The target was the TonB C-terminal domain-containing protein from Solidesulfovibrio: MGVYDAEVVDIPPKIVSRELPQYPPNARRLHLEGTVLVSMVIDIQGKPRHCTIRKAVPEGVFEESALAAANSYRFVPGKVGGQDVATLVVVPFHFTMTN

The starting antibody Fv had these heavy (HC) and light (LC) chain domains, each numbered sequentially: VH: QVQLQESGPGLVKPSETLSLTCTVSGYSITYFGEWNWIRQPFGKGLEWMGYIDYDGNTNFNPSLKNRVTISRDTSKNQFSLKLSSVTAADTAVYYCARSTFYIGMDYWGQGTTVTVSS VL: DIQMTQSPSSLSASVGDRVTITCRASQDVFLLLNWYQQKPGKAPKLLIYYAEILLSGVPSRFSGSGSGTDYTFTISSLQPEDIATYFCQQSYNGTSTFGGGTKLEIK

Computed backbone of the complex, before any changes:
Amino acid sequence: MGVYDAEVVDIPPKIVSRELPQYPPNARRLHLEGTVLVSMVIDIQGKPRHCTIRKAVPEGVFEESALAAANSYRFVPGKVGGQDVATLVVVPFHFTMTN
Amino acid sequence: QVQLQESGPGLVKPSETLSLTCTVSGYSITYFGEWNWIRQPFGKGLEWMGYIDYDGNTNFNPSLKNRVTISRDTSKNQFSLKLSSVTAADTAVYYCARSTFYIGMDYWGQGTTVTVSS
Amino acid sequence: DIQMTQSPSSLSASVGDRVTITCRASQDVFLLLNWYQQKPGKAPKLLIYYAEILLSGVPSRFSGSGSGTDYTFTISSLQPEDIATYFCQQSYNGTSTFGGGTKLEIK
């Protein structure tokens, strides 16, 4: 088993740096808001891998922007027994007009 | 394994300050996460009171923010609650709990009962 | 302040029944909605986070769904050990609000 779920690691991954998602121009123009949940594996170098859409509300609007932002994230890796481990996490990306 | 344990006086007089401490073992309170206080009056629902996070930042329930202080002692791996000017309405079971950005409140203390009585 | 309206406040059902509990938020909580089980004399136990993700070890008969302001918790086939009070919790925007709870009993 090479990947641990976030709820079972001793120390979950910590976000170190990220870029905010780009608001899609069409969505901004239409005043659409939403949330995308992105599933990703944080490897032992703290880099997100296998970023996939777990859920998007609404569908078909924010996914590309959320995946691009997700790939920009960097972490301190999760730990089990003091050792860095690959950790599966779900990260929300919110798209609101107040940003 | 992360464990949380509440401690403090079980009886507090009206108008005084309620003071509780949560001792955390198996996880540093300076690691990523939020360290919460939640209370539950007998037979009633849960009320979130506030947290102190891994960087020492706090956030409080707006309905309580004038009376609540949450602090920490990182050398003892503890965080603490103070609630000022208590009344009988503050009688409840008090819980401490960890939450993280990824997961809700996944580890809770056993709870400690505090009674406010003259 | 985000208010959570949970219904019903109490519920009586038979073993094997499908049980549904709802929470309505006063504003969009953007899927940041959790479900907890609390047995008498015990601390709450997290079952579901992000509206629909089961914690490891939680039986598959439990599920969550919803979006926006309306969220649903379901037990597909009620078991005797599911007697408890259930709470929803929103965690959007740095604050947290619990629903009023649903006391579930077996008749």

All structures and binding changes here were computed predictions, not laboratory measurements.

## Candidate 1

We begin with HC p.Phe32Tyr/LC p.Phe30Arg, which sharply decreased predicted affinity. HC Phe32 in CDR-H1 had rested against target Lys14, and LC Phe30 in CDR-L1 against target Thr35 and Thr96. Both replacements were more polar, but with no reliable placement of the antibody, the contacts offered no explanation.

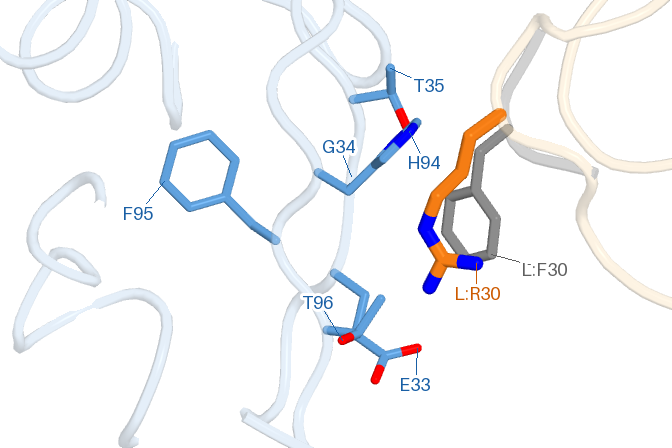
LC p.Phe30Arg overlaid on the earlier pose near target Glu33, Thr35 and Thr96, with the old side chain gray, the new one orange and target residues blue. Throughout, dashed lines are the polar contacts of just the one model drawn; only those that persist from model to model count as bonds in the text.

## Candidate 2

HC p.Tyr54Lys/p.Tyr102Trp was predicted to bind far more weakly, and its position was uncertain. HC Tyr102 in CDR-H3 had nestled among target Pro12, Pro13, Val89 and Val91, hydrogen-bonding to the Pro13 backbone. Tryptophan lacks that hydroxyl, while the CDR-H2 lysine risked repelling target Lys14, the old tyrosine's partner.

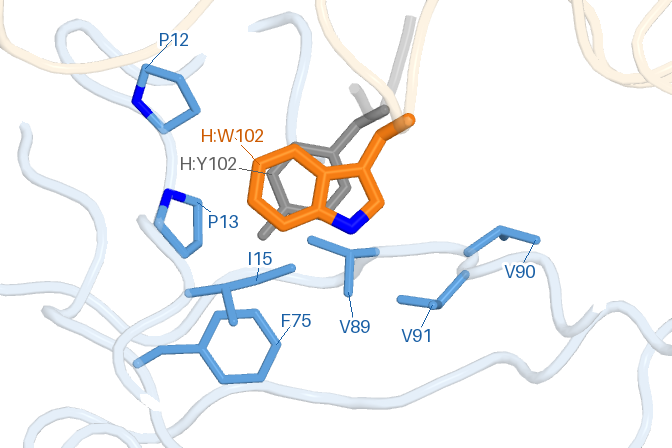
HC p.Tyr102Trp among target Pro12, Pro13, Val89 and Val91.

## Candidate 3

With LC p.Tyr50His/p.Glu52Gln, predicted affinity fell steeply, and no dependable complex emerged. In CDR-L2, Tyr50 had covered target Leu37, Val90 and Pro92 and hydrogen-bonded to the Val90 backbone, while Glu52 paired with target Lys55. A shorter ring and a neutral amide plausibly undermined both interactions.

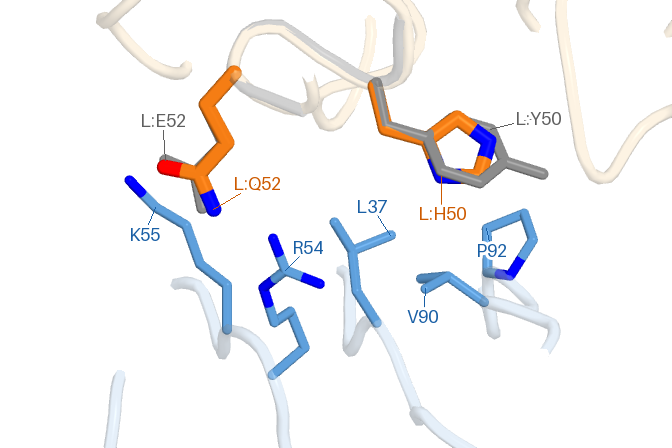
LC p.Tyr50His/p.Glu52Gln near target Leu37, Lys55, Val90 and Pro92.

## Candidate 4

Next came HC p.Phe32Tyr/p.Phe101Ile, which greatly increased predicted affinity and became the running best. HC Tyr32 reached target Ile15 as well as Lys14. The smaller HC Ile101 kept target Ile15 but released Val91 and Pro92, and LC Leu31 picked up target Val57. Perhaps trimming CDR-H3 let the loops settle better. Notice that Tyr32 had also been in candidate 1, so its companions mattered.

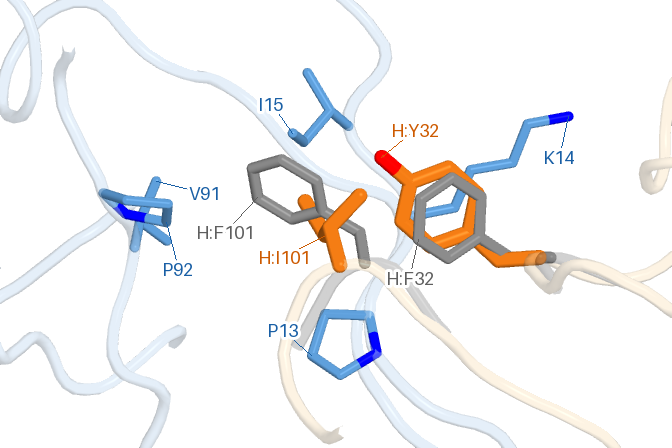
HC p.Phe32Tyr/p.Phe101Ile beside target Lys14, Ile15, Val91 and Pro92.

## Candidate 5

HC p.Tyr102Phe/LC p.Phe30Tyr caused a large decrease in predicted affinity. HC Phe102 gained target Phe75 but lost Pro12 and, having no hydroxyl, the hydrogen bond to Pro13. LC Tyr30 kept target Thr35 and Thr96 but left Gly34. The missing hydrogen bond was the likelier cause, though it was not tested alone.

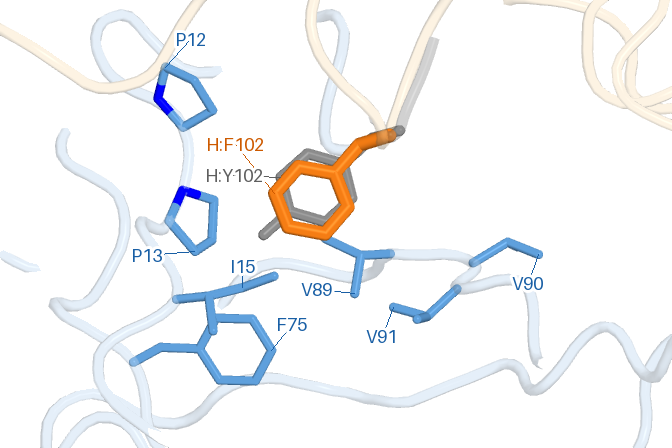
HC p.Tyr102Phe among target Pro13, Phe75, Val89 and Val91.

## Candidate 6

For HC p.Tyr54Phe/p.Tyr102Phe/LC p.Leu55Gln, predicted binding was much weaker, with no trustworthy arrangement to inspect. HC Tyr54 had leaned on target Lys14, and LC Leu55 had only grazed target Glu7. Suspicion again fell on removing the hydroxyl that tied HC Tyr102 to the target backbone.

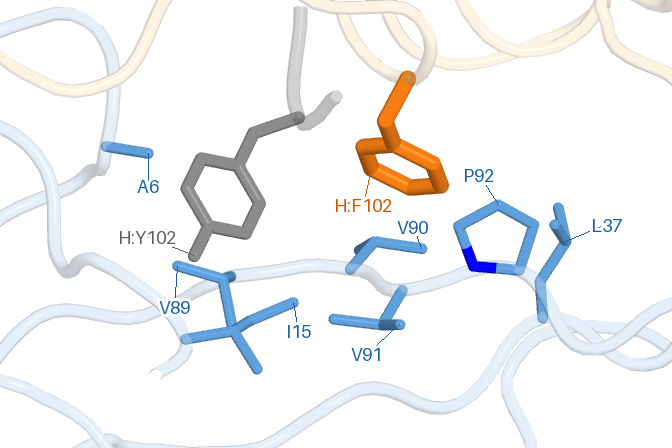
HC p.Tyr102Phe overlaid on the earlier pose near target Ile15, Val89 and Val91.

## Candidate 7

LC p.Glu52Asp/p.Leu55Lys was predicted to bind more tightly and took over as the running best. LC Glu52 had formed a salt bridge with target Lys55; the shorter aspartate engaged both target Arg54 and Lys55, apparently suiting this basic patch. The new LC lysine merely brushed target Glu7, but framework LC Tyr49 now packed against and hydrogen-bonded to that glutamate. Either substitution could have contributed.

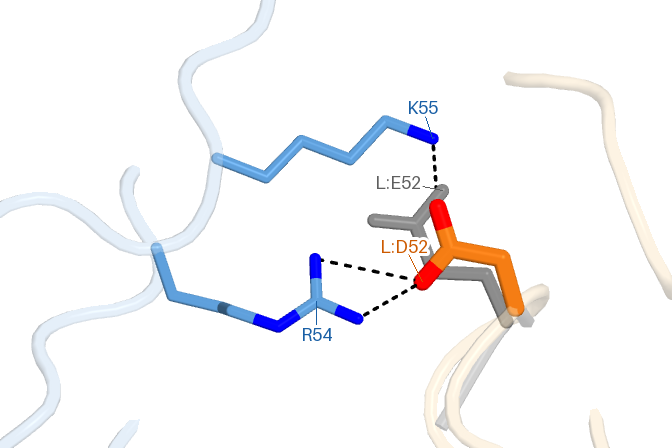
LC p.Glu52Asp beside target Arg54 and Lys55.

## Candidate 8

Predicted affinity increased with HC p.Thr100Ile/p.Gly104Pro/LC p.Phe30Arg, and all three were carried forward. Where LC Phe30 had simply packed, arginine formed a salt bridge with target Glu33 and hydrogen bonds to Thr96 and the Phe95 backbone. HC Ile100 added a nonpolar contact with target Pro12. HC Pro104, like the glycine, made no lasting contact but may have stiffened CDR-H3.

Elsewhere, the HC Tyr31 backbone hydrogen-bonded to target Lys14 and HC Tyr32 reached target Pro13, although some other packing was lost. Both substitutions from candidate 1 now sat in the running best, suggesting that they depended on the surrounding changes.

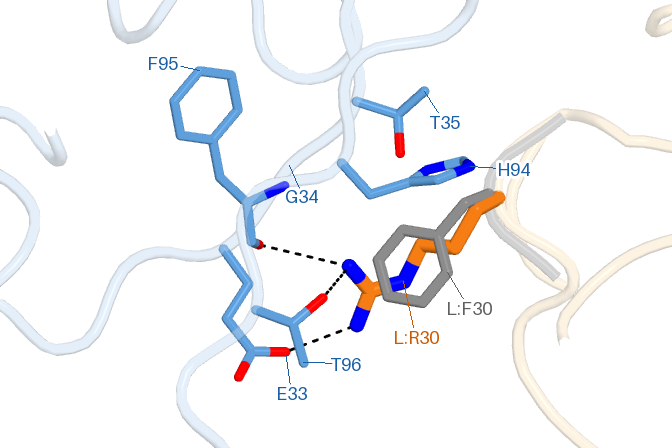
LC p.Phe30Arg beside target Glu33, Phe95 and Thr96.

## Candidate 9

HC p.Tyr27His/p.Ile103Asp/LC p.Leu31Asp lowered predicted affinity drastically and left the binding mode unresolved. HC Tyr27 had covered target Ile11 and Pro12, HC Ile103 target Ala6 and Glu7, and LC Leu31 target Leu37, Lys55 and Val57. Polar replacements probably spoiled this packing, and HC Asp103 risked repelling Glu7.

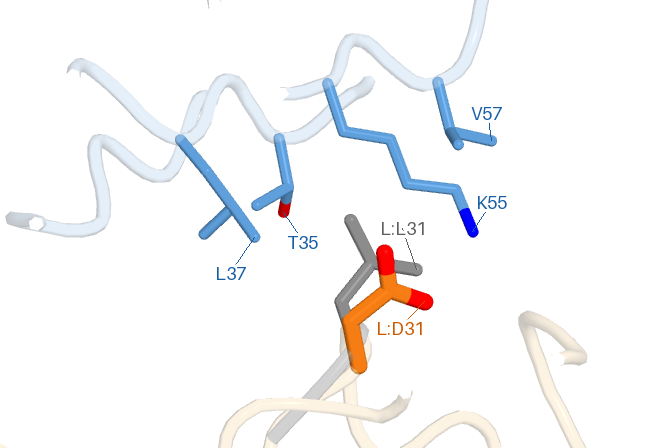
LC p.Leu31Asp overlaid on the earlier pose near target Leu37, Lys55 and Val57.

## Candidate 10

LC p.Arg30Leu/p.Lys55Arg was predicted to bind more weakly. LC Arg55 lay against target Glu7 just as the lysine had. LC Leu30 packed against target Glu33 and Gly34, and its backbone hydrogen-bonded to Thr35, but arginine's salt bridge and hydrogen bonds were gone. That exchange seemed the main cost.

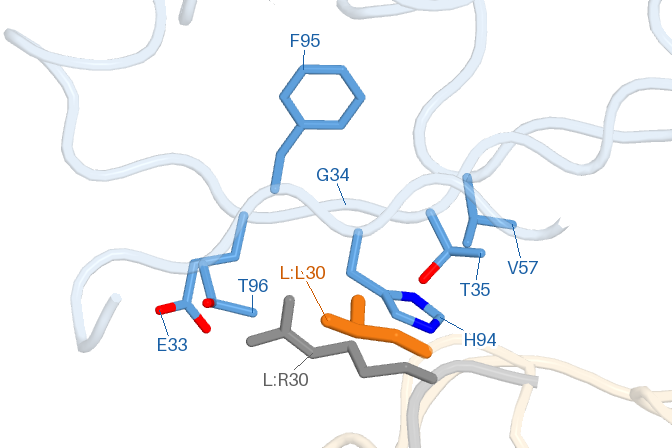
LC p.Arg30Leu near target Glu33, Gly34, Thr35 and Thr96.

## Candidate 11

A decrease in predicted affinity followed HC p.Tyr102Phe/LC p.Arg30Tyr/p.Leu32Asp. HC Phe102 shifted from target Pro13 and Val89 to Ile15 and Val91, losing its hydrogen bond. LC Tyr30 replaced arginine's polar network with packing on target His94 and Thr96. LC Asp32 hydrogen-bonded to His94 but gave up leucine's packing there and on Pro92. Any of these could have hurt.

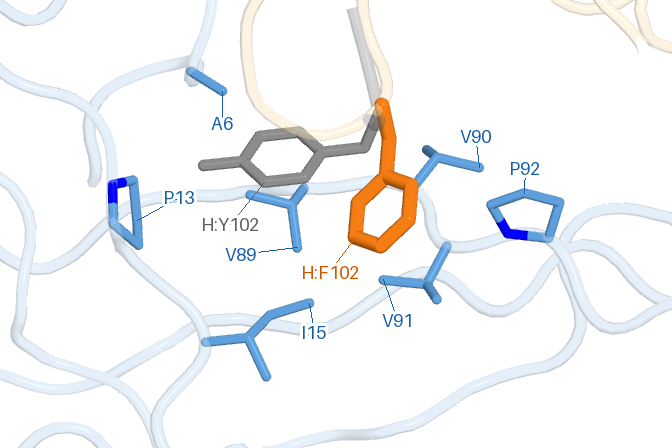
HC p.Tyr102Phe near target Pro13, Ile15, Val89 and Val91.

## Candidate 12

HC p.Tyr32Asp/LC p.Asp52Trp also decreased predicted affinity. Without the ring, HC Asp32 retained only target Lys14, losing Pro13 and Ile15. LC Trp52 leaned on target Lys55 but could not reproduce the salt bridges to it and Arg54. Each site seemed to prefer its previous chemistry.

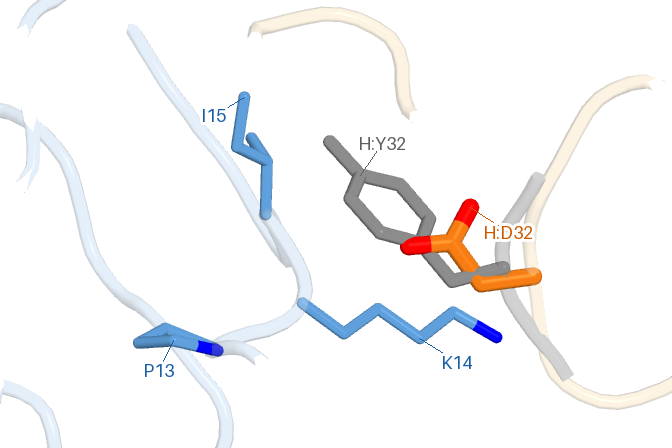
HC p.Tyr32Asp beside target Pro13, Lys14 and Ile15.

## Candidate 13

HC p.Tyr54His/p.Tyr107Leu left predicted affinity essentially unchanged, so the running best stayed. By now these tyrosines only skimmed target Lys14 and Glu7, respectively, and neither replacement made steady contact. There was presumably little to lose at either position.

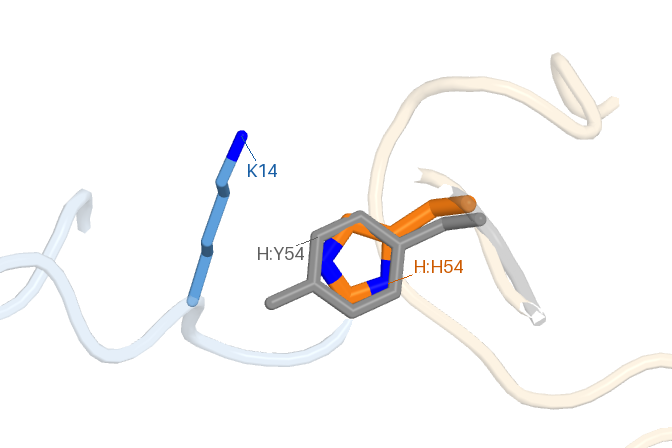
HC p.Tyr54His near target Lys14.

## Candidate 14

HC p.Arg98Gly/p.Tyr102Arg/p.Tyr107His was predicted to bind much more weakly, and could not be placed with confidence. HC Arg98 and Tyr107 had been marginal to the interface, near target Pro12 and Glu7. Replacing Tyr102, however, brought charge to a largely nonpolar site beside target Pro13 and Val89. The glycine may also have loosened CDR-H3.

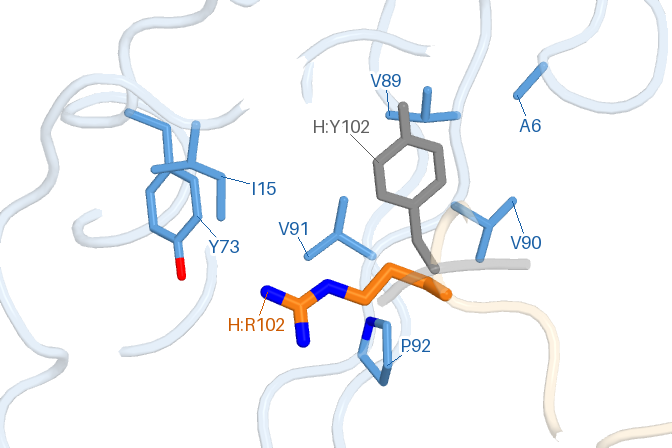
HC p.Tyr102Arg near target Ile15, Val89 and Val91.

## Candidate 15

With HC p.Tyr27Leu/p.Tyr54Arg, predicted affinity decreased. HC Leu27 preserved the contacts with target Ile11 and Pro12. HC Arg54, though, put a positive charge close to target Lys14, and the HC Tyr31 backbone lost its hydrogen bond to that lysine. Repulsion was a reasonable guess, consistent with the lysine in candidate 2 and the tolerated histidine in candidate 13.

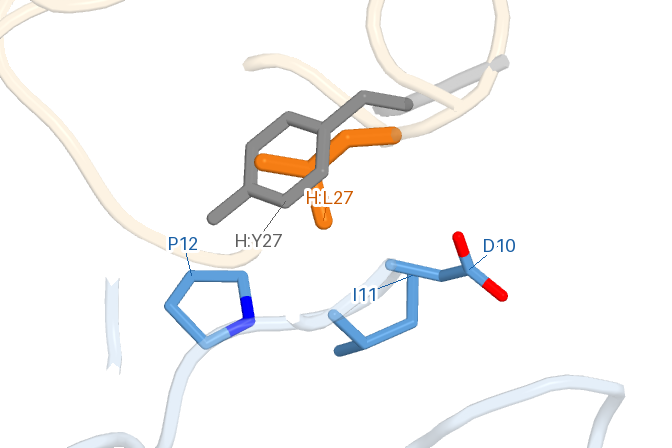
HC p.Tyr27Leu beside target Ile11 and Pro12.

## Candidate 16

Predicted affinity dropped sharply for HC p.Ile103Val/LC p.Leu32Lys/p.Tyr49Trp. HC Val103 still met target Ala6 and Glu7. LC Lys32, however, abandoned target Pro92 and hardly reached His94, while LC Trp49 packed against target Glu7 without tyrosine's hydrogen bond. Those two losses probably mattered more than shortening the isoleucine.

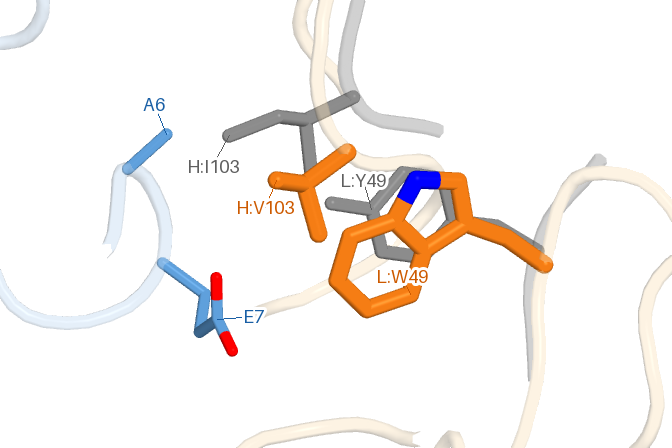
HC p.Ile103Val/LC p.Tyr49Trp beside target Ala6 and Glu7.

## Candidate 17

HC p.Tyr32Arg/p.Ile100Val/LC p.Tyr49Arg was predicted to bind far more weakly. LC Arg49 traded tyrosine's contacts with target Glu7 for salt bridges to Asp5 and Glu7. Meanwhile, HC Arg32 lost target Pro13, HC Val100 scarcely reached target Pro12, and LC Ser56 let go of target Asp5. The new charge pairs apparently could not compensate.

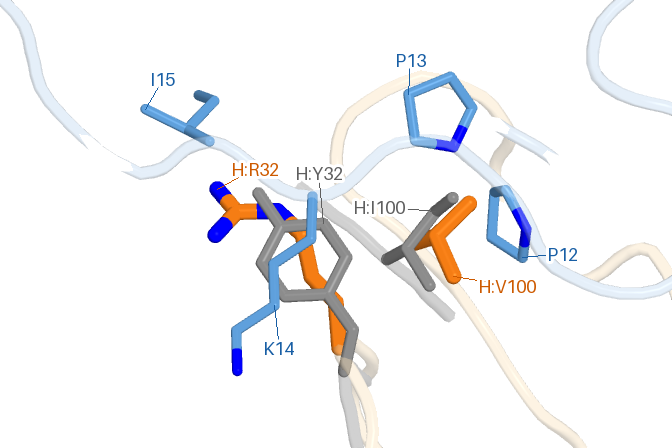
HC p.Tyr32Arg/p.Ile100Val beside target Pro12, Pro13, Lys14 and Ile15.

## Candidate 18

LC p.Arg30Tyr/p.Asp52Val/p.Tyr92Arg produced a steep decrease in predicted affinity. LC Tyr30 hydrogen-bonded to target Glu33, and LC Arg92 in CDR-L3 took over the salt bridge to it, leaving His94. Yet the bonds to target Phe95 and Thr96 vanished, and LC Val52 merely touched target Lys55, forfeiting both salt bridges. Restoring one charge pair seemed insufficient.

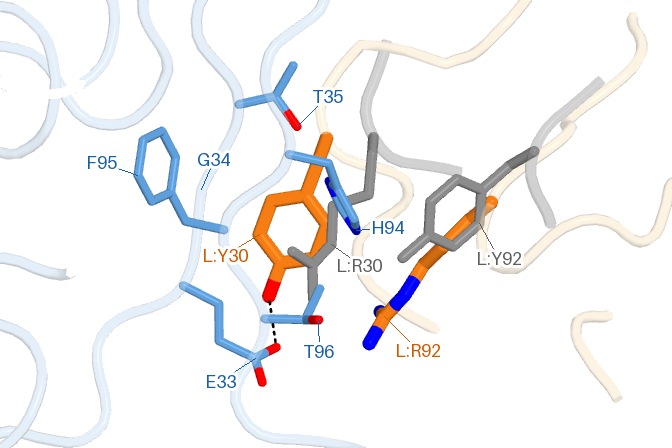
LC p.Arg30Tyr/p.Tyr92Arg near target Glu33, His94, Phe95 and Thr96.

## What the predictions favored

The overall best was candidate 8, confidently modelled and predicted to bind far more tightly than the start. It carried HC p.Phe32Tyr/p.Thr100Ile/p.Phe101Ile/p.Gly104Pro and LC p.Phe30Arg/p.Glu52Asp/p.Leu55Lys.

Its sequence was: VH: QVQLQESGPGLVKPSETLSLTCTVSGYSITYYGEWNWIRQPFGKGLEWMGYIDYDGNTNFNPSLKNRVTISRDTSKNQFSLKLSSVTAADTAVYYCARSIIYIPMDYWGQGTTVTVSS VL: DIQMTQSPSSLSASVGDRVTITCRASQDVRLLLNWYQQKPGKAPKLLIYYADILKSGVPSRFSGSGSGTDYTFTISSLQPEDIATYFCQQSYNGTSTFGGGTKLEIK

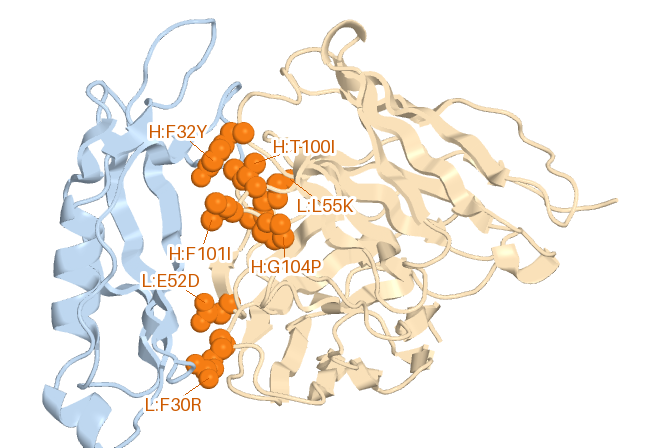
The final complex, with the target pale blue, the binder pale orange and side chains differing from the start as orange spheres.

So what did this target want? Substitutions always came in groups, so these preferences remain inferences. Along target Ile11 to Ile15, the predictions favored ring and nonpolar packing from HC Tyr27, Tyr31, Tyr32 and Ile100, with the HC Tyr102 hydroxyl bonded to the Pro13 backbone. Every candidate replacing Tyr102 fared worse. Over target Leu37, Pro92 and His94, they favored LC Leu31, Leu32 and Tyr50, and at target Glu7, HC Ile103 and hydrogen-bonding LC Tyr49.

Charge was favored in specific places, notably LC Asp52 facing target Arg54 and Lys55 and, with the accompanying changes, LC Arg30 facing target Glu33. The predictions argued against removing those charges, putting positive side chains beside target Lys14, or replacing close packing with charged groups, even when a new salt bridge appeared.